Researcher: The target is a CBS domain-containing protein from the Asgard group, and the binder is a 125-residue nanobody.
Target sequence: MDKHKELLVRDIMNSDVEVLPMNATVQQAANEMREKEIGSLIIVDPNDSEKPIGIITERDMNNRVVAENKIPNKVLCKEVMSSPVASISPMVKLINAMHQMATQHIKRLIVIEQHKMVGIISQSDILQIAPYLIEVLQDMANIVKESYQTEFTAGYCQLCENWSDILVEVDGLYICPDCKEKQPSLEPSEY
Starting nanobody: QVQLVESGGGSVQAGGSLRLSCAASGSIDNIQAMGWFRQAPGKEREGVAALDVYDGGTYYADSVKGRFTVSLDNAKNTVYLQMNSLKPEDTALYYCAASNLGWIDFLAGNPANYWGQGTQVTVSA

Backbone model:
């Protein structure tokens, strides 16, 4: 296996996407999630089962139905679902998908290719392969380390005594980048 | 940070054509979708057309299908909106928008991370 290839969304996504029309009840959604042992459903147009319009999750039902003391068979999925639906291409690098999920507080993305829903990817899917991702990142770090390694040490700067995640050695001192920049006589150029 | 600059607005007679341009600059590598929204006086902003930057898929509001075409020039990082067979109801302030995610219904929501200043389109009867 080529351990140096970057993982894409399509490598991790679940291609078996479970759907329910927007006019289905929350009770129907809960039953479907239980029977299929899944935590989310894609809500689709009643007239077009390939047209996603929202995502409903166990968290949505807990927060927007149970916690609000609503009756599940009287609440429609369209009232509870998250919309509009966030999506991503299967060709996007997995790490970029993770970044977007984190920064936008989205736990699931629909995967779309050429106007068609081809899968779904979740934070839990990514976490299941986290040990593999760590191994790949370590291999990449070792390659970079060999190419232009500069030793970095975390600790307290010996000039300003502030904590720095990065200390560099200059004239026998371990100093932070800010102190290094303020000492032109120690290093007149960084080229 | 992404900057979007629209151009190409103006006045035209009904049945005429206009082409809007939206040049994107800055940190554009992570943009997944770009599109056009419009707002007429006293109305809510509505989606007009959008393009998935990654696979080239296009989306249109029902009111403009067959008349408007959205396209992307990757070399210039510019999105175009070709507006043909213009009607007086197309009169609005047209905004370029961009998002770091693809959105199935980009036009129906307001998921854009970046917005342009807008360019006026006026269609005379």
């Amino acid at each position: 296996m080529d351990k140096h290839k970057e993982l894409l969304v399509r490598d991790i996504m679940n291609s078996d996407v479970e759907v329910l029309p927007m006019n289905a009840t929350v009770q129907q959604a809960a039953n479907e999630m239980r029977e299929k042992e899944i935590g989310s459903l894609i809500i689709v147009d009643p007239n077009d089962s390939e047209k996603p319009i929202g995502i409903i999750t166990e968290r949505d039902m807990n927060n927007r139905v149970v916690a609000e003391n609503k009756i599940p068979n009287k609440v429609l999925c369209k009232e509870v679902m998250s919309s509009p639906v966030a999506s991503i291409s299967p060709m996007v690098k997995l790490i970029n998908a993770m970044h977007q999920m984190a920064t936008q507080h989205i736990k699931r993305l629909i995967v779309i290719e050429q106007h068609k829903m081809v899968g779904i990817i979740s934070q839990s899917d990514i976490l299941q392969i986290a040990p593999y991702l760590i191994e790949v990142l370590q291999d990449m770090a070792n390659i970079v380390k060999e190419s232009y390694q500069t030793e970095f040490t975390a600790g307290y700067c010996q000039l300003c005594e502030n904590w720095s995640d990065i200390l560099v050695e200059v004239d026998g001192l371990y100093i932070c980048p800010d102190c290094k920049e303020k000492q032109p006589s120690l290093e007149p150029s960084e080229y | 940070q992404v900057q979007l600059v629209e151009s190409g607005g103006g006045s035209v007679q009904a049945g005429g054509s206009l082409r809007l341009s939206c040049a994107a600059s800055g940190s554009i590598d992570n943009i997944q979708a770009m599109g056009w929204f419009r707002q007429a006086p006293g109305k809510e902003r509505e989606g007009v057309a959008a393009l998935d930057v990654y696979d080239g898929g296009t989306y249109y509001a029902d009111s403009v299908k067959g008349r408007f075409t959205v396209s992307l020039d990757n070399a210039k990082n510019t999105v175009y909106l070709q507006m043909n067979s213009l009607k007086p109801e197309d009169t609005a302030l047209y905004y370029c928008a961009a998002s770091n995610l693809g959105w199935i219904d980009f036009l129906a929501g307001n998921p854009a991370n970046y917005w342009g200043q807008g360019t006026q389109v006026t269609v005379s009867a």
How does the starting design sit on the target?

Modeller: Every structure and outcome discussed here is computed, not measured. Residues are numbered straight along each chain, not by an antibody scheme. In the modelled complex, CDR3 does much of the work. The binder's L101 lies against the target's Q100, Q104 and L109, G102 shares backbone hydrogen bonds with S87, W103 covers V85 and A86, and I104 reaches P52, V85, S87 and I112 while its backbone bonds to V85. N100 rests on Q100. From CDR2, Y54 covers the target's S89, M91 and V92, the side chain of D55 bonds to the backbone of Q114, and Y59 packs against H115.

Researcher: The first design makes two changes in CDR3, D105→I + G109→M. What do the old residues touch, and what happens?

Modeller: Both only graze the target's P84. Computed binding goes down, so the starting design remains the template. The model gives no reliable placement for the new side chains. Losing the negative charge of D105 may matter, but the pair can't be separated.

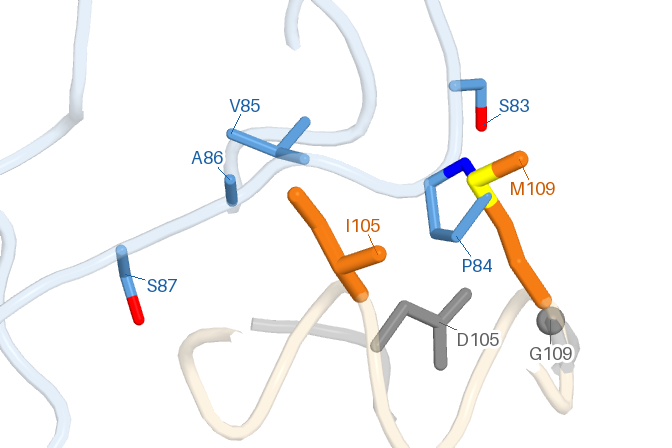
D105→I and G109→M in orange, old side chains in gray, laid onto the earlier design's pose near the target's P84, V85 and S87 in blue. The close-ups each come from a single predicted structure, whose polar contacts are dashed; a bond that most other predictions lack is treated as absent in the text.

Researcher: Next is a single change in CDR2, Y54→P. That tyrosine covers S89, M91 and V92 on the target. Does proline serve there?

Modeller: Predicted binding is weaker, and the template stands. The new contacts can't be read with confidence. A likely reason is that proline has no aromatic ring to spread over M91 and V92.

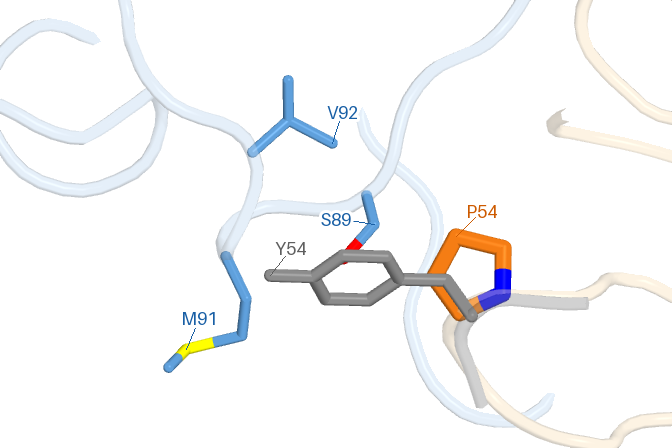
Y54→P laid onto the earlier design's pose, with the target's S89, M91 and V92.

Researcher: And Y54→N, which puts a small polar side chain at the same spot?

Modeller: This change is predicted to destabilize the complex, so the template is still the starting design. Again the pose is too uncertain to list contacts. Asparagine is smaller and more polar than tyrosine, which probably suits the greasy M91 and V92 less well.

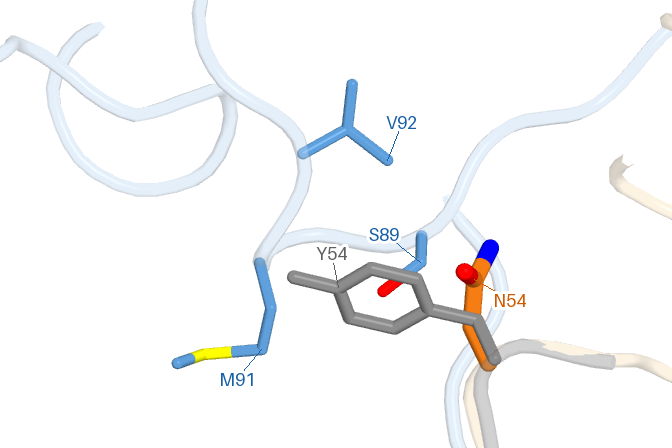
Y54→N laid onto the earlier design's pose, beside the target's S89, M91 and V92.

Researcher: Now three changes at once, D55→Y + T58→I + G102→A. D55 bonds to the backbone of the target's Q114, T58 grazes H115, and G102 holds the backbone of S87.

Modeller: Computed binding goes down, and the template is kept. No dependable pose emerges for any of the three. Tyrosine lacks the charge of D55, which may cost the link to Q114, but the design doesn't show which change does the harm.

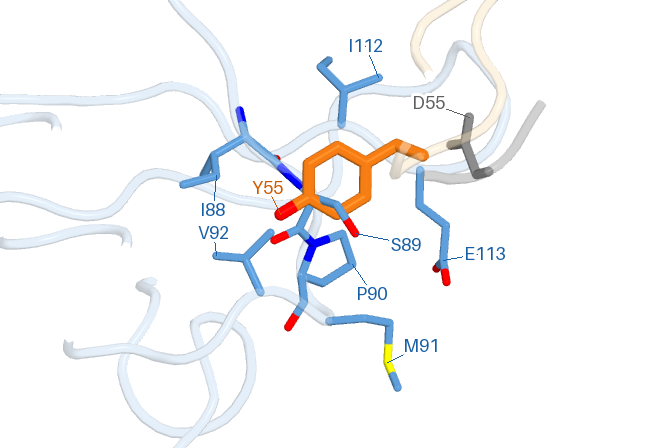
D55→Y laid onto the earlier design's pose, among target residues including S89, I112 and E113.

Researcher: What about N30→D + Y59→K? N30, in CDR1, brushes the target's N96, and Y59 packs on H115.

Modeller: Together they are predicted to weaken binding, so the template doesn't move. The model is unsure where either new side chain goes. Lysine can't offer H115 an aromatic ring, a plausible loss, though the aspartate may share the blame.

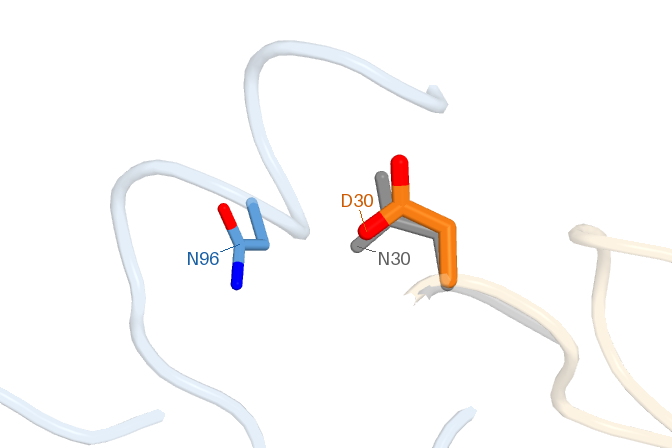
N30→D laid onto the earlier design's pose, facing the target's N96.

Researcher: A single change again, G57→S in CDR2. The glycine has only slight contact with the target's H115.

Modeller: Computed binding goes up by a wide margin, and this design becomes the template. S57 now packs against H115. The inference is simple: serine has a small polar side chain to offer where glycine has none.

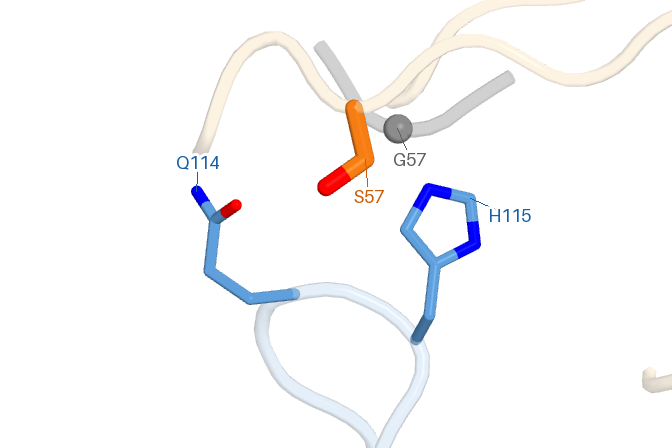
G57→S, with the target's Q114 and H115.

Researcher: On that template, the next design carries N100→H + G109→M. N100 packs on the target's Q100, while G109 has no lasting contact.

Modeller: Predicted binding is stronger, and both changes are carried forward. H100 still packs on Q100, and M109 finds no steady partner. Elsewhere, N30 gains packing on N96, while T58 loses a backbone hydrogen bond to H115. These contacts don't clearly explain the gain, and the two changes can't be told apart.

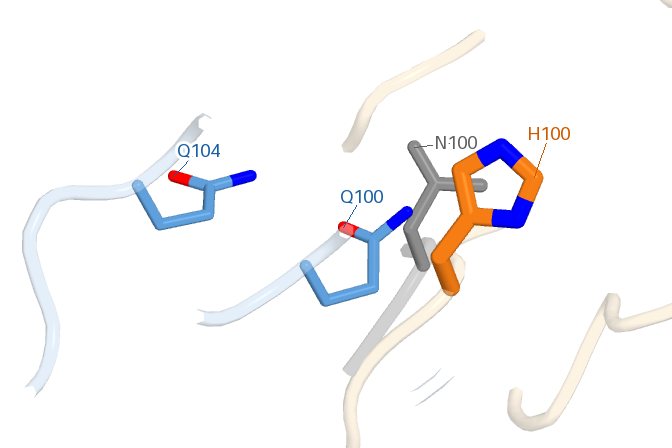
N100→H, near the target's Q100 and Q104.

Researcher: Then D55→Q alone. In the current template, D55 packs on the target's Q114 and bonds to its backbone through both its own backbone and its side chain.

Modeller: This change is predicted to destabilize the complex severely, so the template stays. Q55 actually makes several bonds, to S89 and to the backbones of I112 and Q114, and packs on E113. But its own backbone no longer bonds to Q114, and I104 loses its packing on I110. Glutamine is longer and uncharged, so the extra bonds probably don't replace what the compact acid provides.

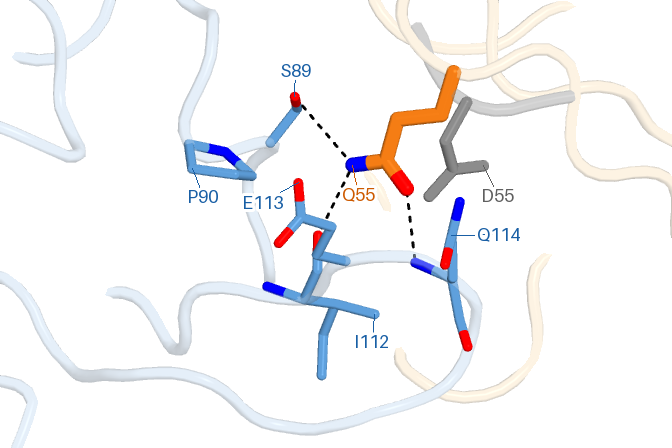
D55→Q, around the target's S89, I112, E113 and Q114.

Researcher: Three changes next, N30→K + L101→F + G102→R. N30 bonds to and packs on the target's N96, L101 covers Q100, Q104 and L109, and G102 pairs with the backbone of S87.

Modeller: Computed binding drops steeply, and the template is unchanged. None of the new side chains has a trustworthy placement. Arginine is large and charged where glycine has no side chain, so crowding beside S87 is a reasonable guess, but nothing isolates it.

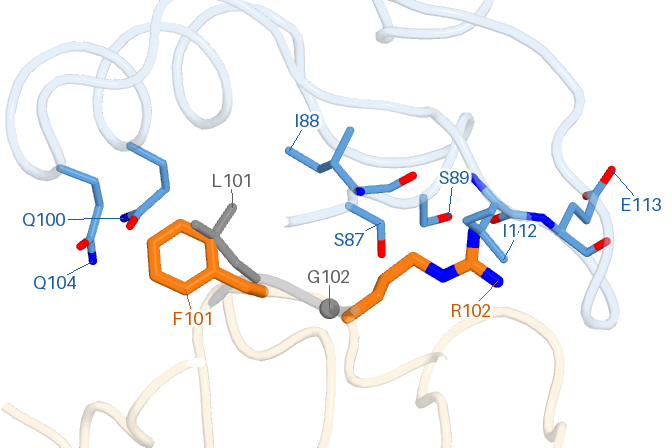
L101→F and G102→R laid onto the earlier design's pose, near target residues including S87, Q100 and Q104.

Researcher: How does Y59→F + F106→S do? Y59 packs on the target's H115, and F106, in CDR3, just grazes S87.

Modeller: Predicted binding is weaker, and the template holds its place. F59 still packs on H115, S106 has no steady contact, and N30 loses its hydrogen bond to N96. Phenylalanine lacks tyrosine's hydroxyl and serine is much smaller than phenylalanine; either could contribute.

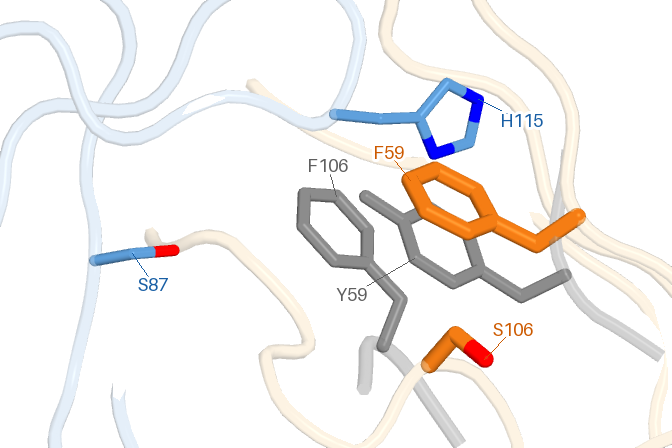
Y59→F and F106→S, with the target's S87 and H115.

Researcher: The next design pairs S57→Q + L101→I. S57 packs on the target's H115, and L101 on Q100, Q104 and L109.

Modeller: The pair is predicted to destabilize the complex strongly, leaving the template as it was. Q57 bonds to and packs on both Q114 and H115, yet that doesn't rescue the design. I101 keeps Q100 and Q104 but loses L109, a greasy contact that may be missed. The larger side chain at 57 could also be at fault.

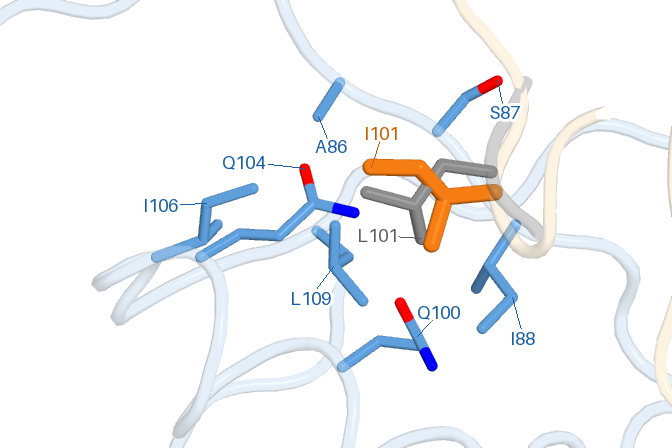
L101→I, among target residues including Q100, Q104 and L109.

Researcher: And T58→S + G102→N? T58 barely reaches the target's H115, and G102 keeps its backbone pairing with S87.

Modeller: Computed binding goes down, so neither change is kept. S58 gains a backbone bond to H115 and N102 preserves the pairing with S87, while N30 loses its bond to N96. That one loss is a thin explanation, and the contacts don't settle the matter.

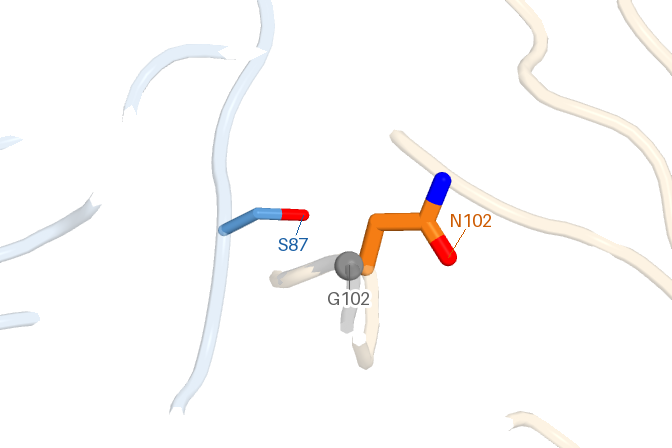
G102→N, beside the target's S87.

Researcher: Y54→T + G102→P comes next. Y54 still covers S89, M91 and V92 on the target, and G102 still pairs with S87.

Modeller: Predicted binding is much weaker, and the template survives. The pose is too doubtful to describe new contacts. Threonine has no aromatic ring for M91 and V92, which may be part of the cost, but proline at 102 could be as much to blame.

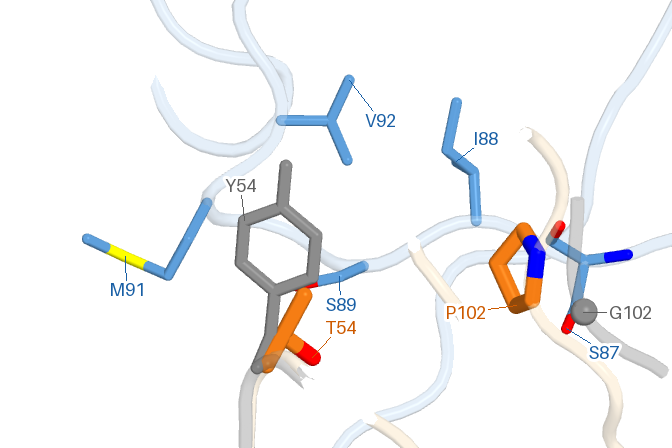
Y54→T and G102→P laid onto the earlier design's pose, near target residues including S87, M91 and V92.

Researcher: Another triple, N30→D + S57→R + Y59→F. N30 bonds to and packs on the target's N96; S57 and Y59 both pack on H115.

Modeller: Computed binding falls heavily, so the template carries on. The model can't place the new side chains with confidence. Arginine is far bulkier than serine and charged, a likely poor fit by H115, though three changes share the result.

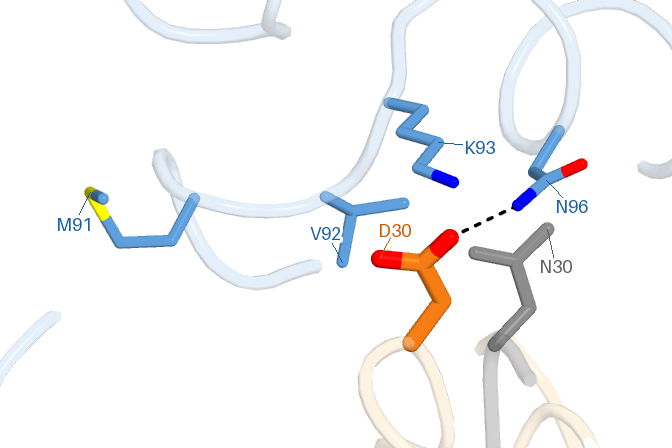
N30→D, near the target's M91, V92, K93 and N96.

Researcher: Now Q32→N + I104→T. Q32, in CDR1, packs on the target's I88 and S89 and bonds to the backbone of S89. I104 packs on P52 and I110.

Modeller: The pair is predicted to stabilize the complex, and it becomes the template. N32 keeps the bond to the backbone of S89. T104 packs on P52 and V85, and bonds to the backbone of V85 through both its backbone and its side chain. Threonine has a hydroxyl that isoleucine lacks, which probably helps, but N32 may contribute too.

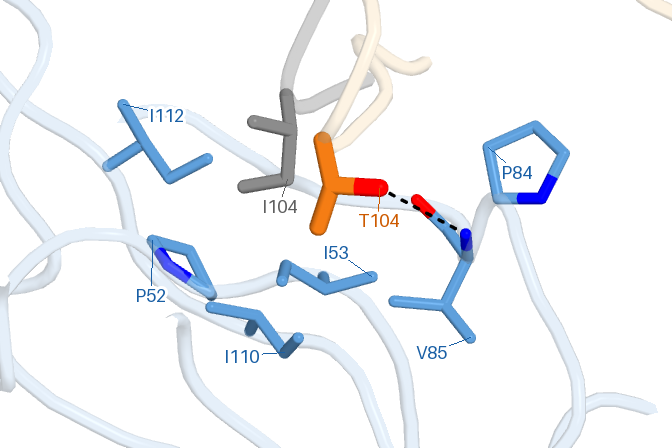
I104→T, around target residues including P52, V85 and I110.

Researcher: On top of that, A33→I + T58→A + N110→D. T58 only grazes the target's H115, and the other two have no steady contact.

Modeller: Predicted binding is stronger again, and all three changes are taken up. A58 makes a backbone bond to H115, and W103 newly packs on I106. I33 and D110 still touch nothing steadily, so the contacts don't show how the credit divides.

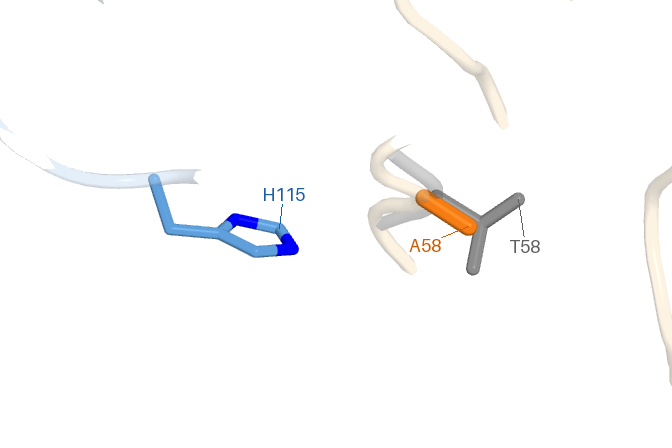
T58→A, beside the target's H115.

Researcher: So which design is best overall, and how does it sit?

Modeller: That last one, with predicted binding far stronger than the start.
Best design: QVQLVESGGGSVQAGGSLRLSCAASGSIDNINIMGWFRQAPGKEREGVAALDVYDGSAYYADSVKGRFTVSLDNAKNTVYLQMNSLKPEDTALYYCAASHLGWTDFLAMDPANYWGQGTQVTVSA
It carries Q32→N, A33→I, G57→S, T58→A, N100→H, I104→T, G109→M and N110→D. In its confident modelled interface, CDR3 runs along the target's V85 and S87, Y54 covers M91 and V92, and D55, S57, A58 and Y59 gather around Q114 and H115.

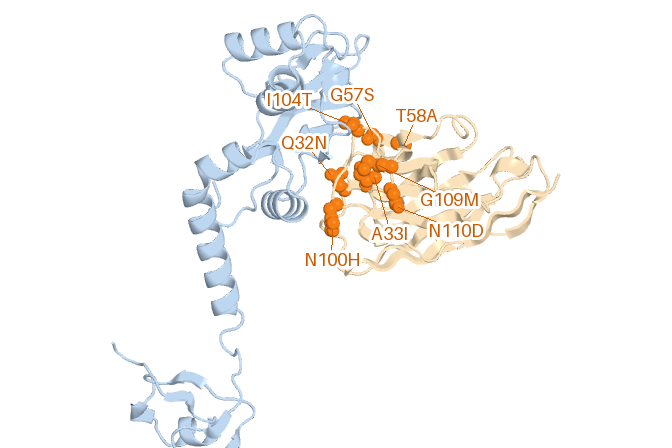
The whole complex, target in pale blue and binder in pale orange, with side chains that differ from the start as orange spheres.

Researcher: What does this target want from a binder?

Modeller: The predictions favor an aromatic side chain at 54, over S89, M91 and V92: proline and asparagine each lose alone, and threonine loses in a pair. They favor a compact acid at 55, by Q114, since glutamine alone does great harm despite its added bonds. At 57, by H115, a small serine beats glycine on its own; the larger glutamine and arginine appear only in losing combinations.

The rest is less certain. Threonine at 104 suits the backbone of V85, but arrives with N32. Glycine at 102, leucine at 101, tyrosine at 59 and asparagine at 30 look worth keeping, because every design replacing them loses, though always alongside other changes. At 58, alanine appears in a winning design, isoleucine and serine in losing ones. Methionine at 109 appears once on each side, so it earns no rule.

What to avoid, on these predictions, is losing the ring at 54, the acid at 55, or the small side chain at 57. Nor should hydrogen bonds simply be counted: Q55 and Q57 both form extra ones in designs that fare far worse.